Substitutions in a minibinder directed at a sugar phosphate phosphatase

Target, a sugar phosphate phosphatase from Strongyloidea (possibly one domain of it): MYLKLTARVKKGELVFHDHRFWTYPQPYCEMKSFAPELYKELAEASIIIFKGDLNYRKLVGDREWPYETPFKTALCGFLPAPVLAVRTLKAETVAGLPEDVAERMRNEPDRKWMITGDYGVAQLAF

Starting binder, 65 residues: MKKKKKIFKIILIAFDDDDPSIYDFGVSNKEEFFKVILKLLRQLIKAVFNLDDIKKELKEKVKSL

Here is the predicted structure of the unmutated complex.
């Protein structure tokens, strides 16, 4: 992903942070235990935006939830600050869907819901 | 009492090329914070089928900052 954040980048405040935990297999609900210093850094944010299916899988505990499970419930207590997850509807690991959307996903296994122009979902917890 | 102007910090974490890309930046005003998040959302995915719901939730959160 290559983003044009022109107005924010011009202020010279775009900072690249690296941490070993981001490459670990643990779901993010284990971050406070495995990487407390990283959790503390995240807690200073006004909002954390996670983009992509890998992030989403780790956010929801790397498990299969019923589609209707509330998004905040699926975070398993991971909420160092408000979390905004954004992803395309290409993968089947998802929670927080309205009941009618969940029923549609169960009844349309041929990926028609996945190929309509890169549609995605954004989910906020706080 | 005099208050220092608050910086609203945004952290963005993306895995688009096998390595994490982590962006940390700030804005100094609630209206700009809301607008930047909506701009980022549009840049990150082509279309959001629940866009109106997410805008409503975000407005409520911004009021509480």
């Amino acid at each position: 992903m290559y983003l044009k954040l022109t107005a924010r980048v011009k202020k010279g405040e775009l900072v690249f942070h690296d941490h070993r935990f981001w490459t670990y297999p643990q779901p993010y609900c284990e971050m406070k235990s495995f990487a407390p210093e990283l959790y503390k850094e995240l807690a200073e944010a006004s909002i954390i935006i996670f983009k992509g299916d890998l992030n989403y899988r780790k956010l929801v505990g790397d498990r299969e939830w019923p589609y209707e499970t509330p998004f905040k419930t699926a975070l398993c207590g991971f909420l160092p600050a408000p979390v905004l997850a954004v992803r395309t509807l290409k993968a089947e690991t998802v929670a927080g869907l309205p009941e009618d959307v969940a029923e549609r996903m169960r009844n349309e296994p041929d990926r028609k819901w996945m190929i309509t122009g890169d549609y995605g979902v954004a989910q906020l917890a706080f | 009492m005099k208050k220092k102007k608050k910086i609203f910090k945004i952290i963005l974490i993306a895995f688009d090329d096998d390595d994490p890309s982590i962006y940390d930046f700030g804005v100094s005003n609630k209206e700009e914070f809301f607008k930047v998040i909506l701009k980022l959302l549009r840049q990150l995915i082509k279309a959001v089928f629940n866009l109106d719901d997410i805008k409503k939730e975000l407005k409520e959160k911004v009021k509480s900052l």

The site centers on a hydrophobic target strand running from Ile47 to Lys51, with which the binder's first strand pairs. In the starting design, the second strand lies near target Val15 and Trp22, and the first helix covers target Ile47 and Val86. The following loop runs along target Asp118 to Ala122, and the second helix reaches target Pro82 and Phe126. All structures and binding effects described here are predicted, not measured. Each step is compared with the baseline, the best design up to that point.

Step 1 combines F33V in the first helix with K46D in the loop, and predicted affinity falls sharply. Binder Phe33 rests against target Ser46 and Ile47, and binder Lys46 forms a salt bridge with target Asp118. Neither replacement keeps a stable contact. Valine may be too short to reach, while aspartate brings a negative charge toward an acidic partner, but the two effects cannot be separated. The starting design remains the baseline.

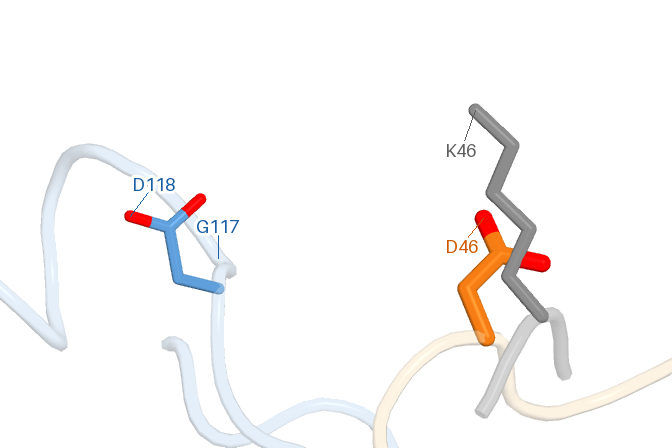
K46D beside target Gly117 and Asp118, with the old side chain gray, the new one orange and target residues blue. In every panel, a dashed line is a polar contact in that particular model; some don't hold up in repeat predictions, and the text doesn't count them.

Step 2 makes D24E in the second strand and gives a predicted gain. Binder Asp24 touches target Val15 and shares a backbone hydrogen bond with it, whereas Glu24, longer but equally charged, only brushes target Glu13 to Val15 and His17. These local contacts do not explain the gain. New contacts in the loop may contribute, as binder Ile45 reaches target Thr88 and binder Phe49 reaches target Arg104. D24E is carried forward.

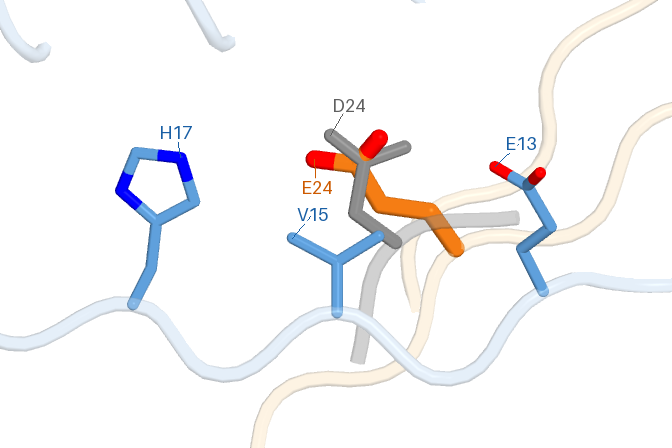
D24E with target Glu13, Val15 and His17.

Step 3 introduces P20Y in the second strand and K61Y in the second helix, and predicted affinity rises. Binder Tyr20 keeps proline's contact with target Trp22 and adds packing and a backbone hydrogen bond with target Val9. Unlike proline, tyrosine has a backbone NH, which may favor strand pairing, and binder Ile22 now also pairs with target Thr6 and Ala7. Binder Tyr61 retains lysine's contacts with target Pro82 and Phe126 while reaching target Ser46 and hydrogen bonding to its backbone. Either substitution could account for the gain, and both enter the baseline.

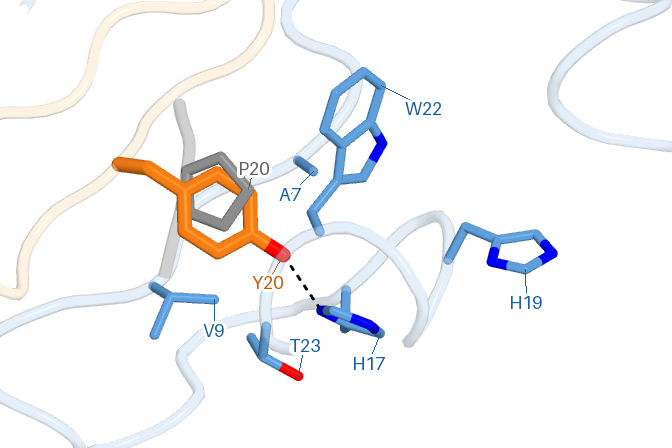
P20Y with target Ala7, Val9, His17 and Trp22.

Step 4 pairs F15N in the first strand with F33L in the first helix, leaving predicted affinity about the same. Binder Asn15 keeps the backbone bond to target Lys51 and the contact with target Leu54, but lacks the ring's contacts with target Trp22 and Asn55. Binder Leu33 only grazes target Ser46. New contacts elsewhere, including binder Tyr20 with target Leu54, may compensate. Neither ring appears essential, and the baseline is retained.

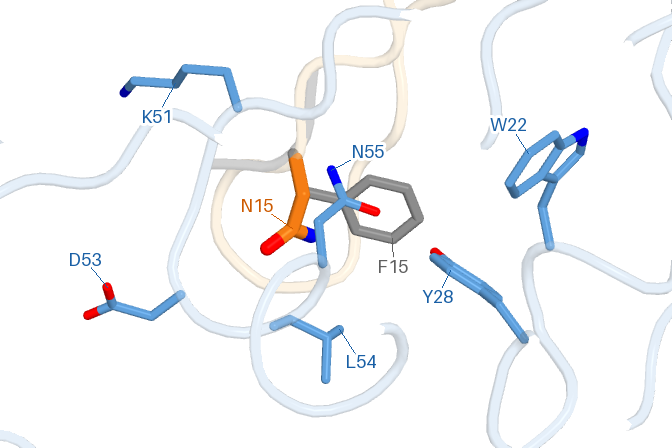
F15N with target Trp22, Lys51, Leu54 and Asn55.

Step 5, Y23F in the second strand, has no appreciable effect on predicted affinity. Either ring lies against target Leu3 and Leu5, suggesting that the tyrosine hydroxyl adds little beside these nonpolar side chains. The binder keeps Tyr23.

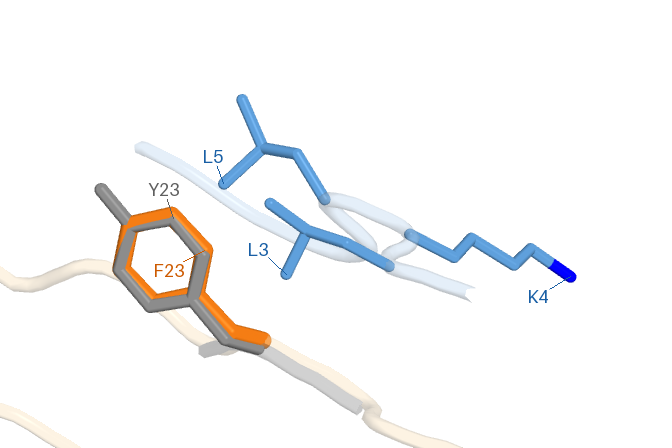
Y23F beside target Leu3, Lys4 and Leu5.

In step 6, F15N accompanies L44F at the end of the first helix, and predicted affinity holds level. Binder Asn15 again loses target Trp22 while preserving the backbone bond to target Lys51. Binder Phe44 leans on that same lysine, as leucine does, so the larger side chain finds no new partner. Neither substitution is kept.

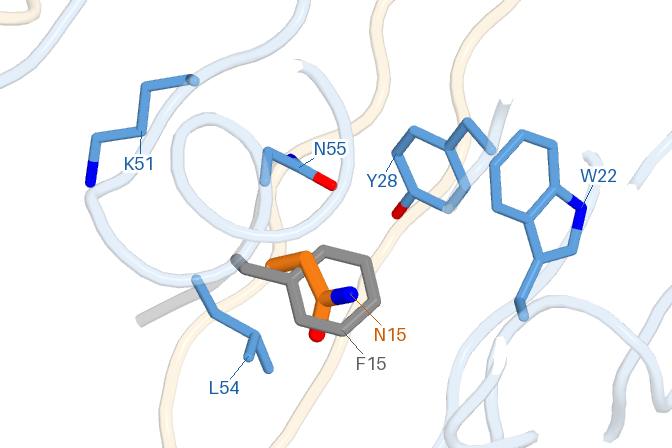
F15N amid target Trp22, Tyr28, Lys51, Leu54 and Asn55.

Step 7 places I22V and Y23P together in the second strand and produces a large predicted loss. Binder residue 22 loses its backbone pairing with target Thr6 and Ala7 and its contact with target Trp22, and binder Pro23 leaves target Leu3 and Leu5. The binder shifts on the target, and the backbone bonds made by its Phe15 and Tyr20 also disappear. Proline's constrained backbone and missing NH plausibly disrupt the strand, although this step does not isolate it. Both substitutions are discarded.

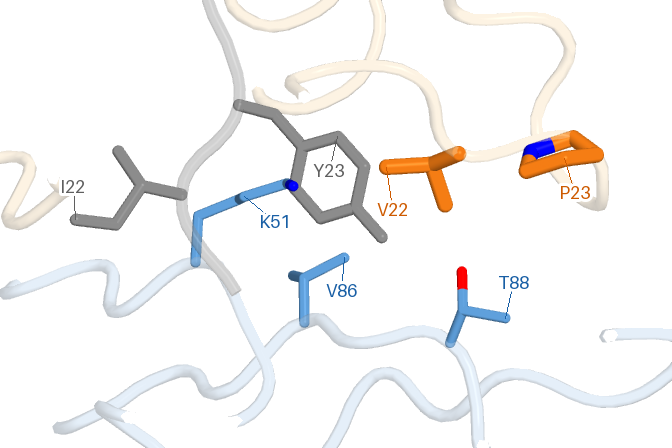
I22V and Y23P, with the old binder laid onto the new pose, near target Lys51, Val86 and Thr88.

Step 8 makes F15N alone, with essentially unchanged predicted affinity. Binder Asn15 gives up contacts with target Trp22 and Asn55 but still touches target Leu54 and pairs with target Lys51. The backbone at this position may therefore matter more than the aromatic ring. Phe15 stays in the baseline.

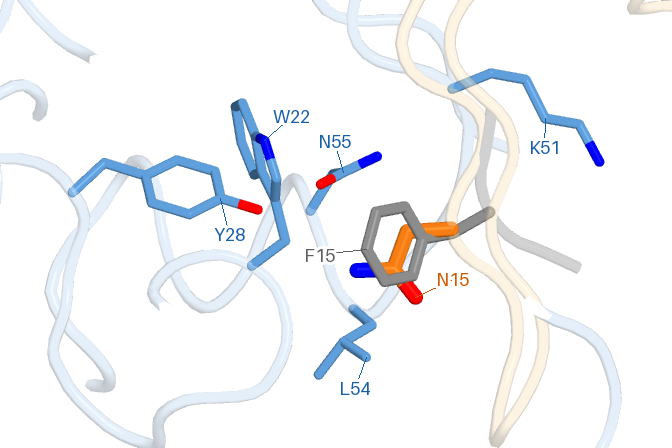
F15N near target Trp22, Tyr28, Leu54 and Asn55.

With F25I in the second strand, step 9 yields neither a clear predicted gain nor a loss. Binder Phe25 touches target Leu3, whereas isoleucine has no lasting partner, and binder Val27 also loses target Met1. This packing may be dispensable, or a new salt bridge between binder Asp53 and target Arg104 may offset its loss, though that aspartate also approaches the like charge of target Asp100. The substitution is not adopted.

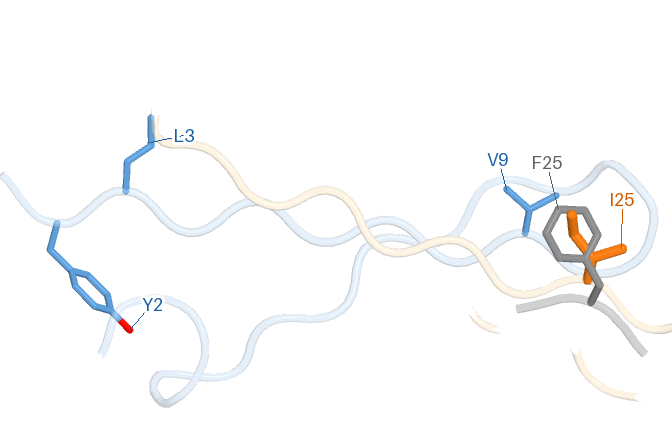
F25I with target Tyr2, Leu3 and Val9.

Step 10 applies K39E and Q43L to the first helix, and predicted affinity is little changed. Neither original side chain consistently touches the target in the baseline. Binder Glu39 remains unengaged and Leu43 only skims target Leu5 and Val9, which may explain why a charge reversal and a polar-to-nonpolar change are tolerated together. Binder Tyr20 loses its hold on target Val9 without evident cost. The baseline stands.

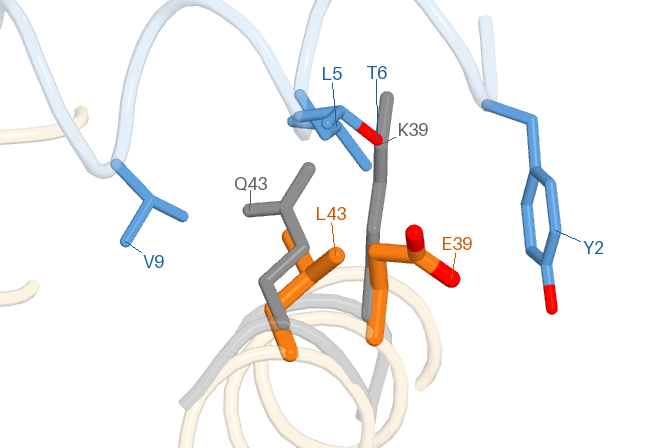
Q43L and K39E with target Tyr2, Leu5, Thr6 and Val9.

Step 11 takes Q43L by itself, and predicted affinity stays about where it was. Like glutamine, binder Leu43 makes no persistent contact, so its added hydrophobic surface apparently finds nothing to cover on the target. The binder retains Gln43.

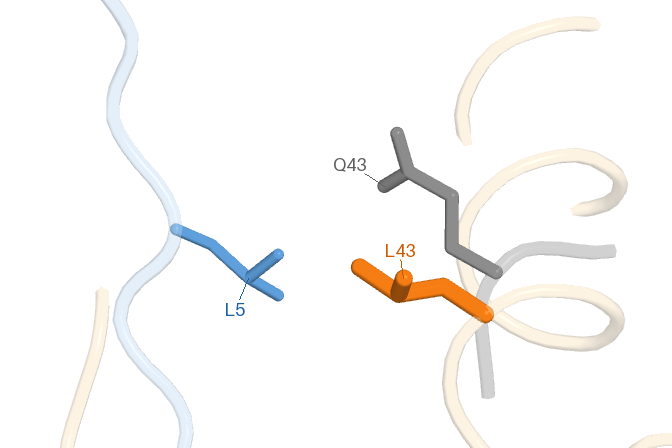
Q43L beside target Leu5.

Step 12, I37L in the first helix, is neutral for predicted affinity. Both isomers sit against target Ile47, although binder Leu41 loses its contacts with target Leu84 and Val86 in the variant. This hydrophobic patch seems to accept either branching pattern. Ile37 remains in the baseline.

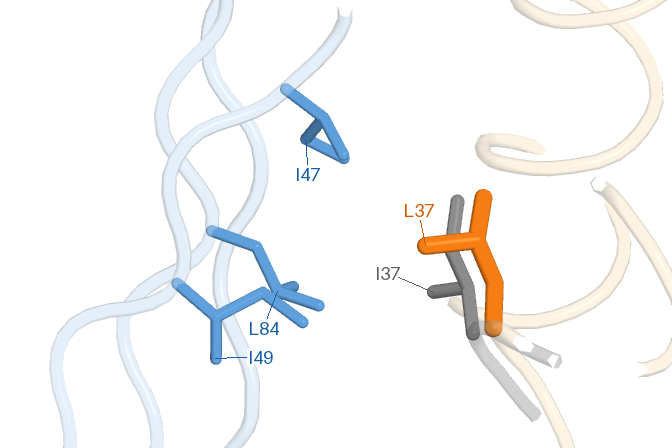
I37L with target Ile47, Ile49 and Leu84.

Step 13 combines D19K and I22V in the second strand, with no clear change in predicted affinity. Binder Asp19 contacts target Lys10 and Lys11, but Lys19 does not, perhaps because like charges repel. Binder Val22 touches target Phe16 and His17 in place of Thr6, Ala7 and Trp22. The strand thus seems able to find alternative partners. Tolerance of valine here points toward Y23P, or its combination with I22V, as the cause of the loss in step 7. Neither substitution is carried forward.

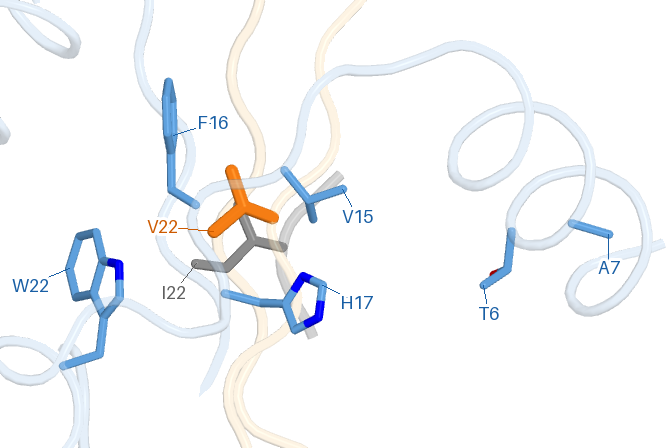
I22V with target Thr6, Ala7, Phe16, His17 and Trp22.

Step 14 makes Y61K, restoring the starting residue in the second helix, and predicted affinity decreases. Binder Lys61 still reaches target Pro82 and Phe126 but lacks tyrosine's packing and hydrogen bond at target Ser46. Binder Tyr20 also separates from target Val9, but that happens without penalty in steps 10 and 13, making the missing contacts at position 61 the likelier explanation. This single reversion supports a contribution from Tyr61, which the baseline keeps.

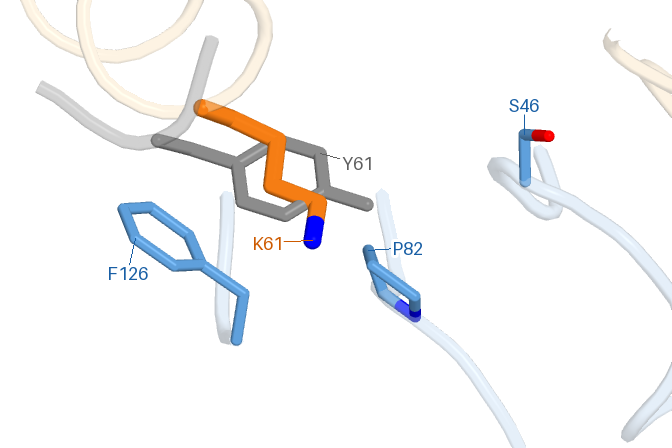
Y61K with target Ser46, Pro82 and Phe126.

Step 15 introduces D19Q and Y20H in the second strand, and predicted affinity remains comparable. Binder Gln19 loses target Lys10 and Lys11. Binder His20 leaves target Val9, stays against target Trp22 and hydrogen bonds to target Asn55. The binder settles differently, with its Ile22 no longer paired to target Thr6 and Ala7. The new hydrogen bond and added loop contacts may balance these losses. The baseline is unchanged.

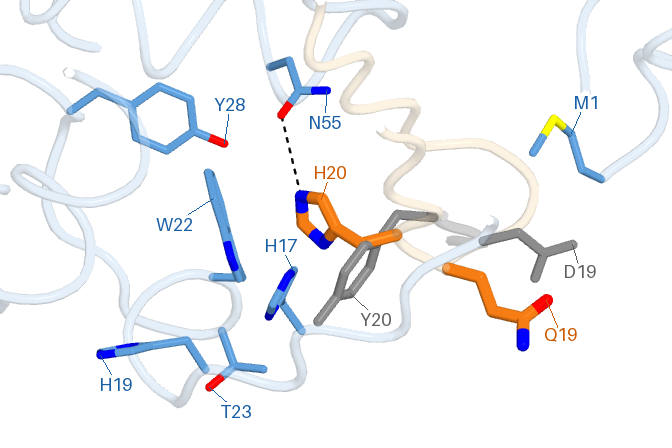
Y20H and D19Q with target His17, His19, Trp22 and Asn55.

Step 16 joins F15I in the first strand to L44R in the first helix, and predicted affinity neither rises nor falls appreciably. Binder Ile15 keeps the backbone bond to target Lys51 and touches target Asn55, but loses target Trp22 and Leu54. Binder Arg44 leaves target Lys51, possibly through charge repulsion, while the backbones of binder Leu40 and Leu41 gain hydrogen bonds to that lysine and may compensate. Neither substitution is retained.

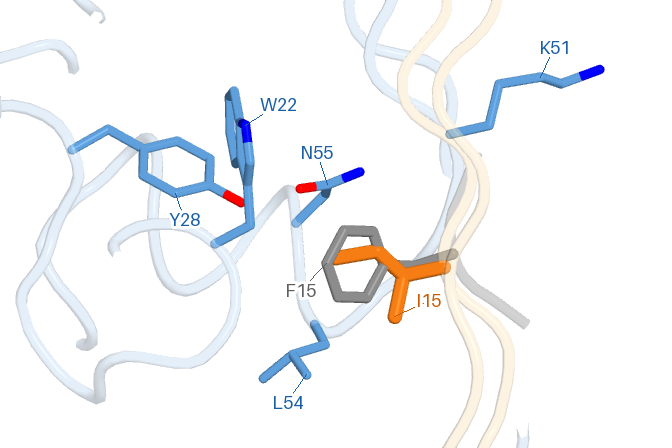
F15I with target Trp22, Lys51, Leu54 and Asn55.

Step 17 makes Y23E in the second strand, and predicted affinity is much the same. Binder Glu23 abandons the ring's contacts with target Leu3 and Leu5 and lightly touches target Lys4 and Thr6, while binder Ile11 and Ile22 gain contacts with target Phe16. Since both phenylalanine and glutamate are tolerated here, the loss in step 7 more likely reflects proline's backbone than removal of a ring. Y23E is not adopted.

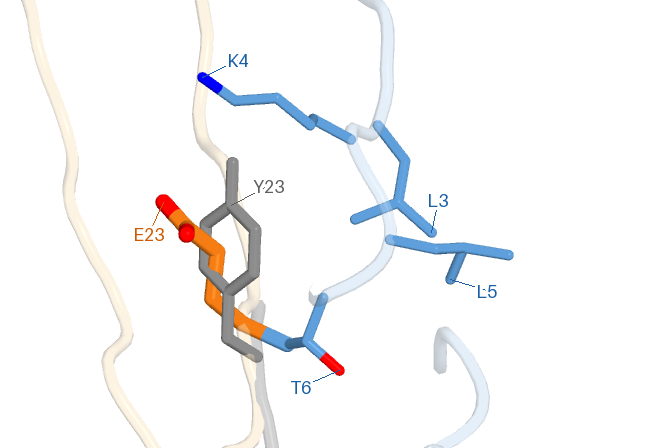
Y23E beside target Leu3, Lys4, Leu5 and Thr6.

The best design overall is the baseline established in step 3, carrying P20Y, D24E and K61Y. Its predicted affinity exceeds that of the starting design, and its interface is modelled with confidence.

Final binder: MKKKKKIFKIILIAFDDDDYSIYEFGVSNKEEFFKVILKLLRQLIKAVFNLDDIKKELKEYVKSL

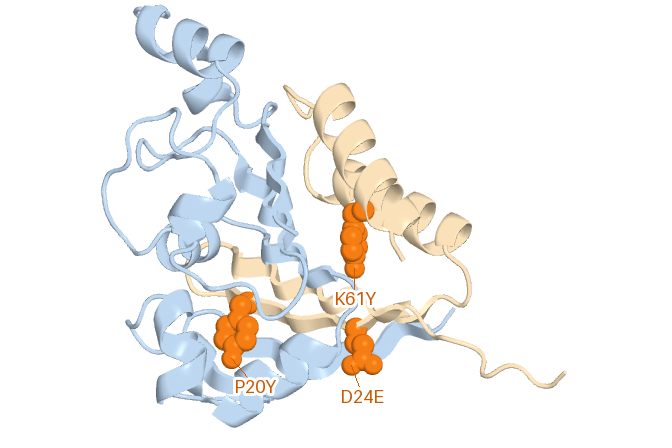
The whole final complex, with the target pale blue, the binder pale orange and the side chains from P20Y, D24E and K61Y as orange spheres.

For this target, the predictions favor a binder that combines backbone pairing with hydrophobic packing. Binder residues 9 to 15 pair along target Ser46 to Lys51, with aliphatic side chains at positions 10 to 13 and binder Lys9 bridging to target Glu44. In the loop, binder Ile45, Ala47 and Phe49 cover the region around target Tyr119 and Gly120. Apart from position 15, these residues are never varied, so their roles are inferred from contacts alone. The clearest side-chain preferences are tyrosine at binder position 61, which spans target Ser46, Pro82 and Phe126, and glutamate over aspartate at 24, which in the final model lies against target Tyr2 and pairs with target Lys4.

The predictions also favor a second strand with a backbone suited to pairing, though they are permissive about its side chains, and binder Tyr20 has no separately established benefit. Binder positions 15, 37, 39, 43 and 44 likewise tolerate the replacements tried, without gain. Keeping binder Lys46 opposite target Asp118 and a sizeable hydrophobic residue at binder position 33 is the prudent choice. The combinations to avoid are aspartate at 46 with valine at 33, and proline at 23 with valine at 22, each of which gives a large predicted loss.